Client: The target is an aromatic ring-cleaving dioxygenase from Alphaproteobacteria, possibly just one domain of it.

Its sequence is: MTDRTPAPRPLSEIASYHAHVYFDGAEPRERAAHLREQIAARFPVRLGQWHERAVGPHVAPMYQVAFDHDVFARLVPWLMLNHAGLSILIHPGTTSPRRDHLHDGMWIGRPRALLADRLPEHTDTPDQRGEVNTQPEATAVI

The starting design is a 74-residue minibinder: MTDLELRDKFDKLDFKKMTEKEAEELYDEIKKHFPEEEAFQKLSKKEFVKIIKNNPKKEIFWQMQDYLPDVFIQ

The predicted pose of the binder on its target:
């Protein structure tokens, strides 16, 4: 009997994870801002920019949270309980960003459409969390 | 050149080997390719070169995140 499935992909392909917290409307925006503060206070993450409009593959305003494997088991269950009804995309960061978003992500709350053809199929360098930073506005380079 | 082709070119660069002049030329190329990306247009050439030269590759997108053309945003 021959094995018809490919070998499992190693976890080492994942350099980091992103959570994207979507908000569209004044009330969701307030909940998203409060959630961002709670995440910042509790987890060693890197907060991305707050986007007041749809950017990249995203179809609603959102912010991103980058984190490593060692945060995943604490942050993700915490978000399951505390997403406040917001949609959250969680995906791995590999050298295949289109696949990361379209096929290898998970959703907390209502899934949203993604314009994934705006993402490269391949990059030489996967997205990495880099340095922990929960105050990106205070540390932005001019 | 398409937006994704430019993104791929950027991804393949070895910034450690890049001279200051080469970084300036890269800035000009990106700015010319995305003339309507208001966020990137606010980033000066001097600031761009400083980010490229003073940061490891894994930090470069984070350091310029307020300015990224749309194709770079994930």
């Amino acid at each position: 009997m021959t094995d018809r499935t490919p070998a499992p992909r190693p976890l080492s392909e994942i350099a980091s994870y992103h959570a994207h917290v979507y908000f569209d409307g004044a009330e969701p925006r307030e909940r998203a801002a409060h959630l961002r503060e709670q995440i910042a206070a509790r987890f060693p993450v890197r907060l991305g920019q707050w986007h007041e409009r749809a950017v990249g593959p995203h179809v609603a305003p959102m912010y991103q949270v980058a984190f490593d494997h060692d945060v995943f088991a604490r942050l993700v269950p915490w978000l399951m309980l505390n997403h406040a009804g917001l949609s959250i995309l969680i995906h791995p960061g590999t050298t295949s960003p289109r696949r990361d978003h379209l096929h290898d992500g998970m959703w907390i709350g209502r899934p949203r459409a993604l314009l994934a053809d705006r993402l490269p199929e391949h990059t030489d360098t996967p997205d990495q969390r880099g340095e922990v930073n929960t105050q990106p506005e205070a540390t932005a380079v001019i | 050149m398409t937006d994704l082709e430019l993104r791929d070119k950027f991804d393949k660069l070895d910034f450690k080997k890049m001279t200051e002049k080469e970084a300036e030329e890269l800035y000009d190329e990106i700015k010319k390719h995305f003339p309507e990306e208001e966020a990137f247009q606010k980033l000066s050439k001097k600031e761009f070169v400083k980010i490229i030269k003073n940061n490891p590759k894994k930090e470069i997108f984070w350091q310029m995140q307020d300015y990224l053309p749309d194709v770079f945003i994930q």

Which site does it occupy?

Consultant: Every structure and outcome here is a computational prediction, and none is an assay result. The site combines strand residues, such as the target's Ala66, with several loops. The binder's first helix lies against the target loop from Leu119 to Asp124. In its fifth helix, Glu59 pairs with target Arg46, and Trp62 rests on target Arg46 and Ala66. Its tail reaches target Val55, His58 and Pro97.

Client: Take the best design so far as the template for each mutant. Is H33S predicted to be an improvement on the starting template?

Consultant: Yes, a large predicted improvement, so H33S is carried forward. Position 33, in the binder's second helix, makes no lasting contact with the target as histidine or serine. Elsewhere, binder Asp3 gains a salt bridge to target Arg118, while binder Gln65 lets go of target Gly48 and Gln49. The contacts don't explain so large a gain.

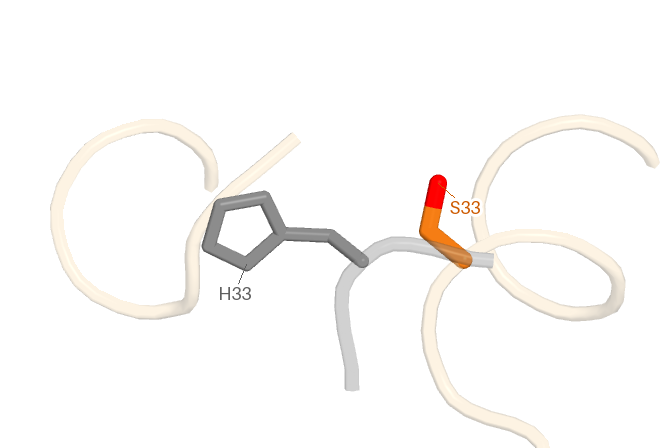
H33S, with the old side chain gray and the new one orange; target residues, otherwise blue, are too distant to be drawn. The close-ups each come from a single predicted structure, whose polar contacts are dashed; the discussion ignores those that don't recur across predictions.

Client: Compared with the template, does A39D have improved predicted binding?

Consultant: Yes, predicted binding improves, and A39D joins the template. Ala39, in the binder's third helix, only grazes target Ile142, and aspartate has no steady partner. The benefit may be indirect, since binder Leu4 now settles against target Leu119 and Pro120, and binder Pro69 against target Val55.

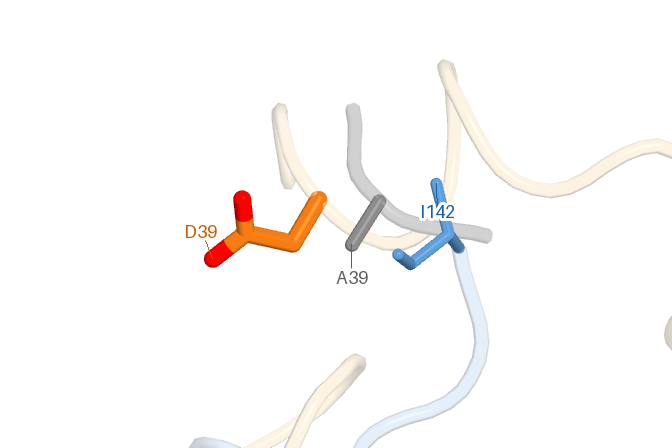
A39D beside target Ile142.

Client: Is E37I expected to increase affinity?

Consultant: No, a decrease is expected, so the template keeps Glu37. This binder loop residue just brushes target Arg53, whereas isoleucine finds no stable contact. Among other shifts, binder Leu4 loses its packing and binder Arg7 its salt bridge to target Asp127. An acid plausibly suits a loop near arginine better than a hydrophobic group does.

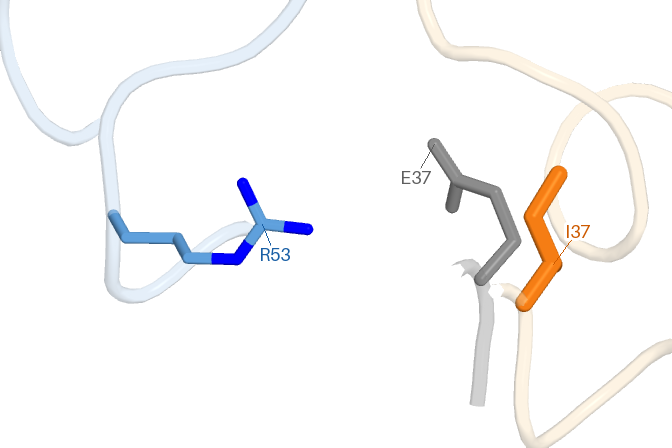
E37I beside target Arg53.

Client: How does K58N with Q74L look for binding?

Consultant: Promising: predicted binding improves, and both mutations enter the template. In the binder's fifth helix, Asn58 keeps lysine's contact with target Gln128 and adds a hydrogen bond to its backbone. At the binder's tip, Leu74 retains backbone hydrogen bonds to target His58 and His101 and packing against Pro97 and Leu119, and also reaches Pro120. Leucine seems suited to that nonpolar patch, but neither mutation can be credited alone. Binder Asp11 also gains hydrogen bonds to target Thr123 and Thr125.

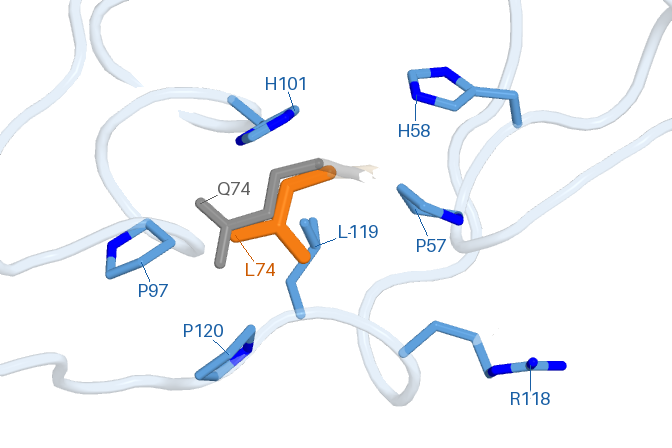
Q74L among target His58, Pro97, His101, Leu119 and Pro120.

Client: Is E59P predicted to improve on the template?

Consultant: No, it is predicted to be a large step backward, and Glu59 stays. The salt bridge from the binder's fifth helix to target Arg46 disappears, and proline only skims target Gln128. Binder Asn58 also loses its hydrogen bond to that residue's backbone. The lost charge pair probably matters, and proline, lacking a backbone amide hydrogen, may disturb the helix too.

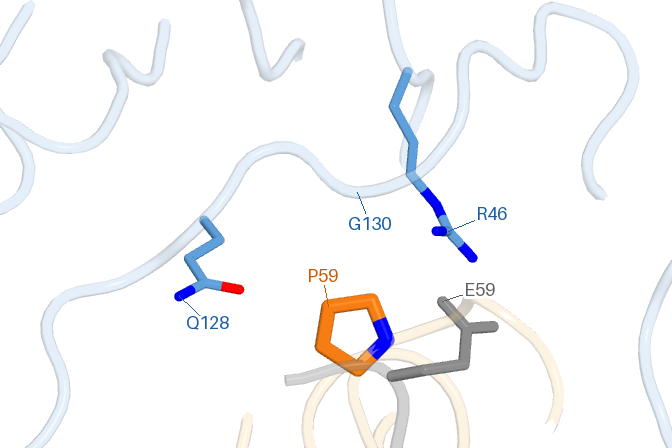
E59P with target Arg46, Gln128 and Gly130.

Client: Does the mutant with F61T and D66L bind better than the template in the predictions?

Consultant: No, predicted binding declines sharply, and neither is kept. In the template's fifth helix, Phe61 leans on target Thr125 and Asp66 hydrogen-bonds to target Gln49. The mutant cannot be placed reliably on the target, so its contacts are unknown. Losing the aromatic packing, the polar bond or both could be responsible.

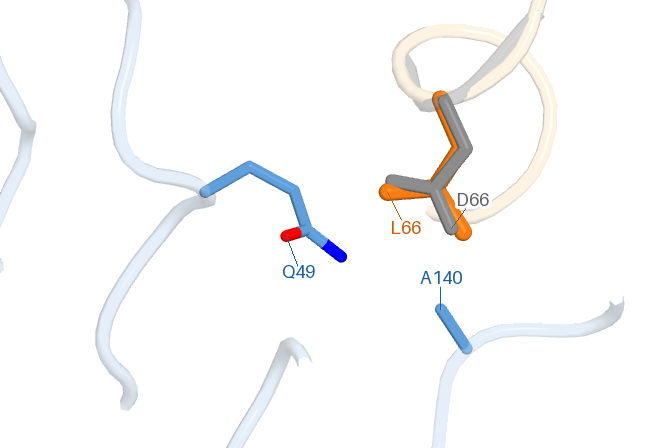
D66L laid onto the template's pose, with target Gln49 and Ala140.

Client: Is D70E expected to raise affinity?

Consultant: No, essentially no change is expected, so Asp70 remains. In the binder's tail, it forms salt bridges with target Arg53 and Arg118 and a hydrogen bond to the Gly56 backbone. Glutamate keeps the Arg118 and Gly56 links, gives up Arg53 and lies against target Val55. This positively charged spot apparently accepts either acid.

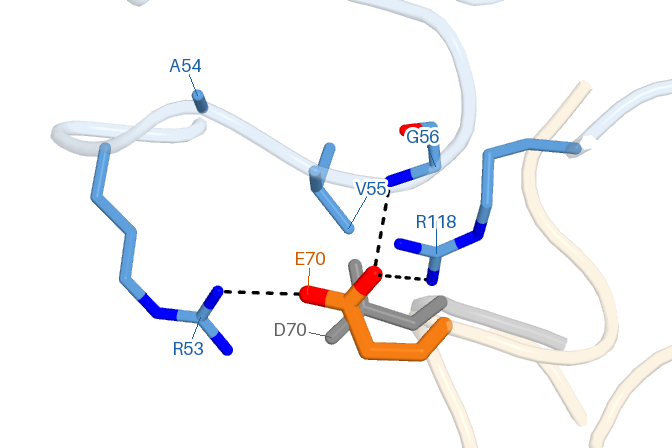
D70E with target Arg53, Val55, Gly56 and Arg118.

Client: How does I73V look for binding?

Consultant: Unremarkable, with predicted binding about the same, and the template is unchanged. Ile73, in the binder's tail, touches target His51 and Val55. Valine, a carbon smaller, holds only Val55, which suggests that the His51 contact contributes little.

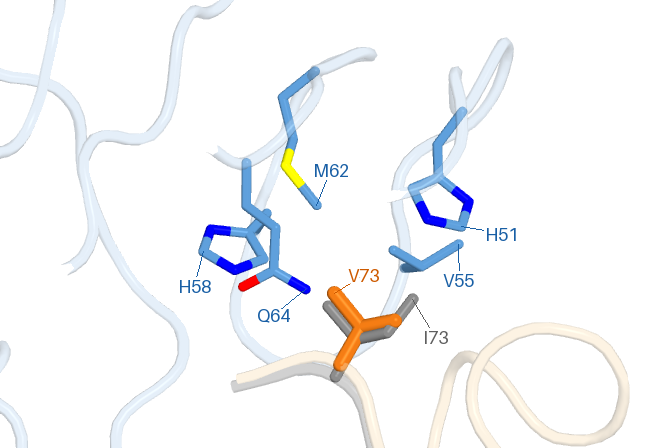
I73V with target His51, Val55, His58, Met62 and Gln64.

Client: Is L74I predicted to be an improvement?

Consultant: No, the prediction is roughly equal, so Leu74 stays. Isoleucine preserves the binder tip's backbone hydrogen bonds and its packing against target Pro97 and Leu119, trading Pro120 for His101. Binder Arg7 loses its salt bridge to target Asp127 without evident net cost. Either branched hydrophobic side chain seems to serve.

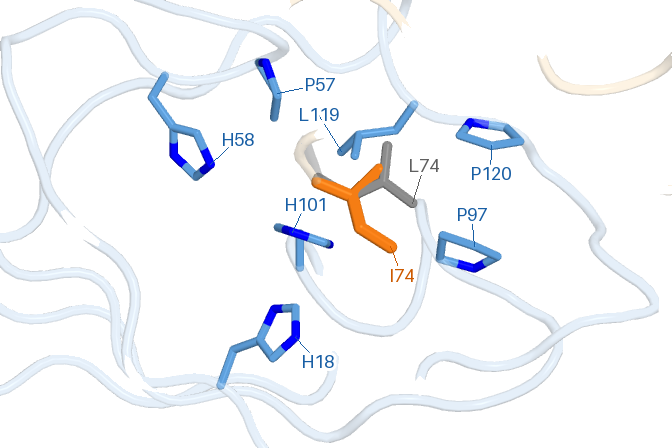
L74I among target His58, Pro97, His101, Leu119 and Pro120.

Client: Against the template, does I73F show improved predicted binding?

Consultant: No, predicted binding declines steeply, and Ile73 is retained. Phenylalanine keeps target His51 and Val55 and reaches His20, His58, Met62 and Gln64 as well. Yet binder Asp11 loses its hydrogen bonds to target Thr123 and Thr125. Since valine is tolerated, the bulky ring may fit only by shifting the binder at the first helix's expense. Touching more of the target need not help.

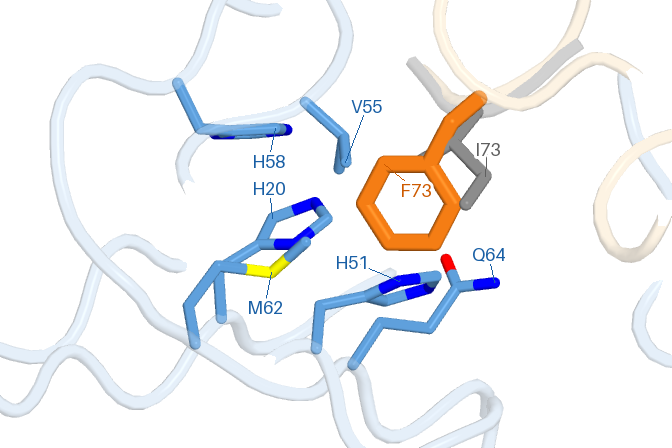
I73F among target His20, His51, Val55, His58, Met62 and Gln64.

Client: Are L4R and E59L together expected to increase affinity?

Consultant: No, a large decrease is expected, and both are dropped. In the binder's first helix, Leu4 rests against target Pro120; arginine instead bonds to the backbone of target Asp117 and sits near Arg98, a like charge. Binder Leu59 has no steady contact to replace the salt bridge with target Arg46, and binder Leu74 loses target His101 and Leu119. The result echoes E59P, though repulsion at position 4 could also contribute.

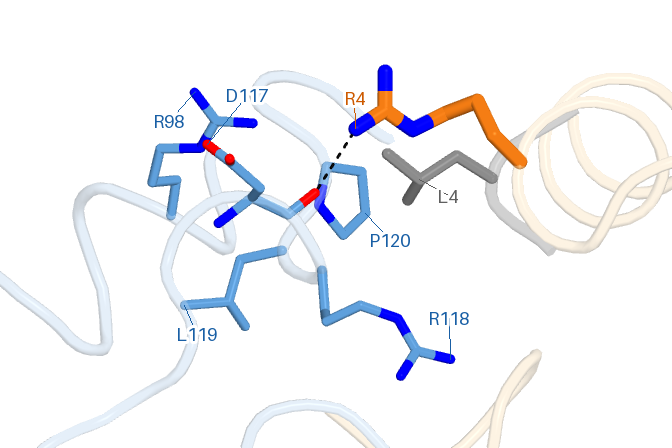
L4R with target Arg98, Asp117 and Pro120.

Client: How does D11N with W62F look?

Consultant: Poor; predicted binding deteriorates greatly, so the template stands. In the binder's first helix, Asn11 keeps most of aspartate's contacts and removes a like charge beside target Asp124, but loses the bond to the Thr125 backbone. Binder Phe62 still meets target Arg46 and Ala66, but lacks tryptophan's contact with Gln64 and its hydrogen bond to the Gln128 backbone. A ring with no hydrogen-bond donor is a plausible cause, although this pair doesn't isolate it.

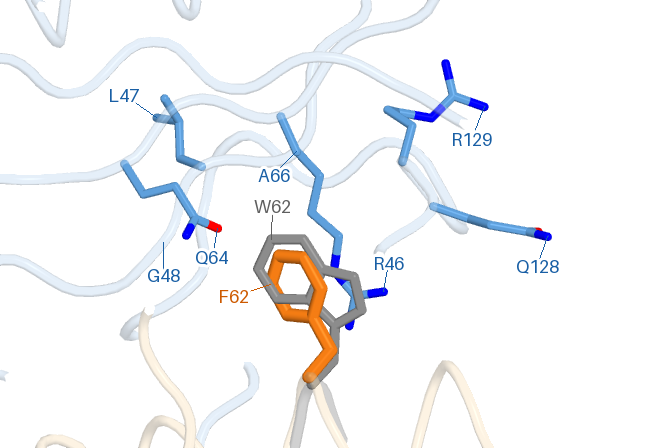
W62F with target Arg46, Gln64, Ala66 and Gln128.

Client: Is F61S with D70M predicted to improve on the template?

Consultant: No, a predicted step backward, and neither carries forward. Binder Ser61 loses phenylalanine's contact with target Thr125. Binder Met70 lies against target Val55 and bonds through its own backbone to Arg118, but cannot form aspartate's salt bridges. Either loss could matter; both mutants lacking Phe61 fare worse, but each has a second mutation.

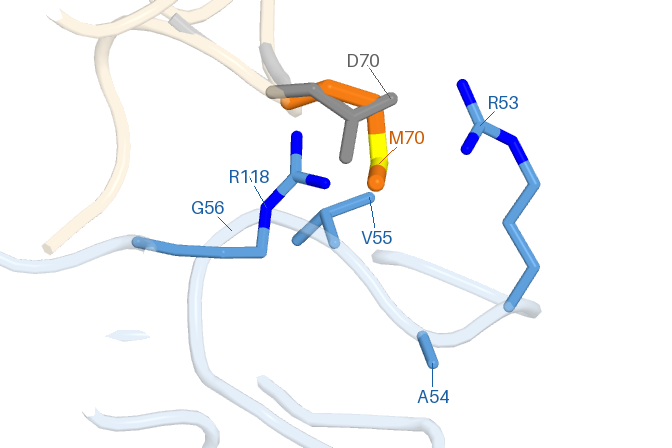
D70M with target Arg53, Val55, Gly56 and Arg118.

Client: Does W62Y have better predicted binding than the template?

Consultant: No, predicted binding is on a par, and the binder keeps Trp62. Tyrosine holds target Arg46 and Ala66, and replaces the bond to the Gln128 backbone with hydrogen bonds to target His18 and Asp127. Alongside the W62F pair, this suggests a preference for an aromatic side chain that can also hydrogen-bond.

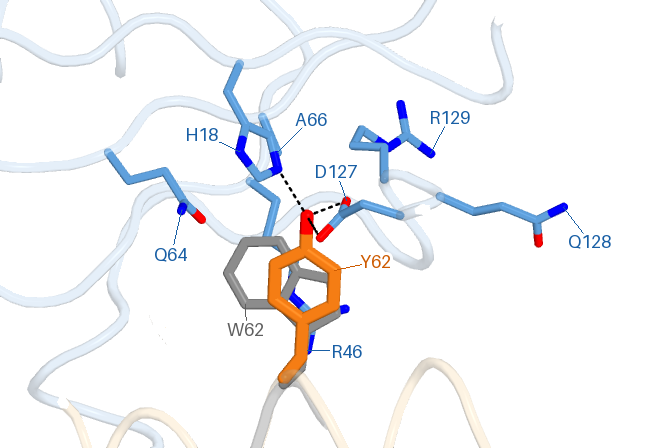
W62Y with target His18, Arg46, Ala66, Asp127 and Gln128.

Client: Is D3L expected to increase affinity?

Consultant: No, no real change is expected, so Asp3 stays. Near the start of the binder's first helix, it forms a salt bridge with target Arg118, while leucine nestles against that same arginine. Nonpolar contact may make up for the charge pair, or the position may matter little. Binder Asp66 also loses its bond to target Gln49.

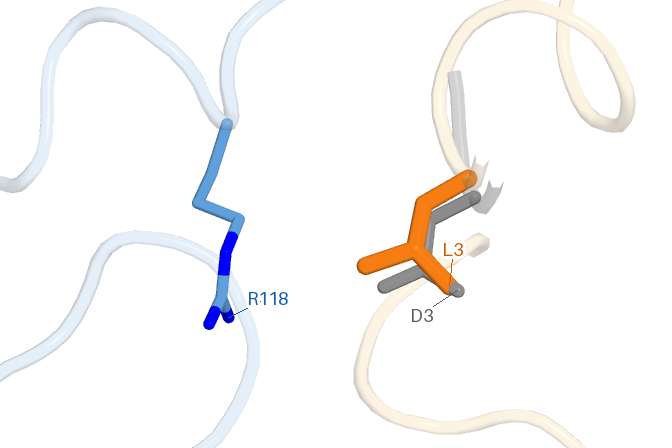
D3L beside target Arg118.

Client: How does D66N look for binding?

Consultant: Unremarkable, with modelled binding about unchanged, and Asp66 remains. Both acid and amide hydrogen-bond from the binder's fifth helix to target Gln49, so the negative charge appears dispensable.

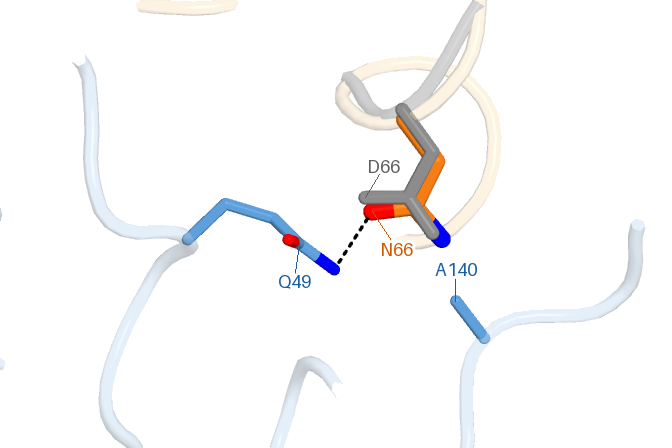
D66N with target Gln49 and Ala140.

Client: Which design is best overall?

Consultant: The one carrying H33S, A39D, K58N and Q74L, which is predicted to bind far better than the start, with a confidently modelled interface.

Its sequence is: MTDLELRDKFDKLDFKKMTEKEAEELYDEIKKSFPEEEDFQKLSKKEFVKIIKNNPKNEIFWQMQDYLPDVFIL

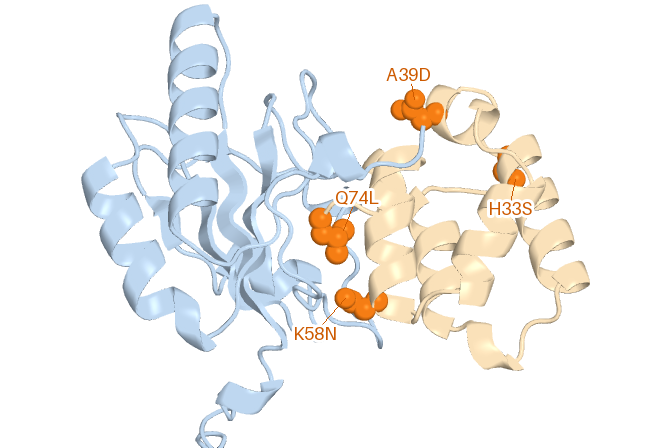
The final complex, with the target pale blue, the binder pale orange and the side chains that differ from the start as orange spheres.

Client: What does this target want from a binder?

Consultant: The predictions favor an interface carried by the binder's first helix, fifth helix and tail. In the first helix, the best design sets Leu4 against target Pro120 and has Asp11 hydrogen-bonding along target Thr123 to Thr125. In the fifth, the predictions favor glutamate at 59 facing target Arg46, a hydrogen-bonding aromatic at 62 and, less certainly, Phe61 and a polar residue at 66. In the tail, they favor a modest aliphatic side chain at 73 against target Val55, and probably an acid at 70 near target Arg118 and leucine or isoleucine at 74. Binder Ser33 and Asp39 are favored too, without steady target contacts.

They disfavor proline at binder position 59, phenylalanine at 73 and isoleucine at 37. Arginine at 4, leucine at 59 or 66, phenylalanine at 62, asparagine at 11, methionine at 70 and small residues at 61 also warrant caution, though that evidence comes only from paired mutations.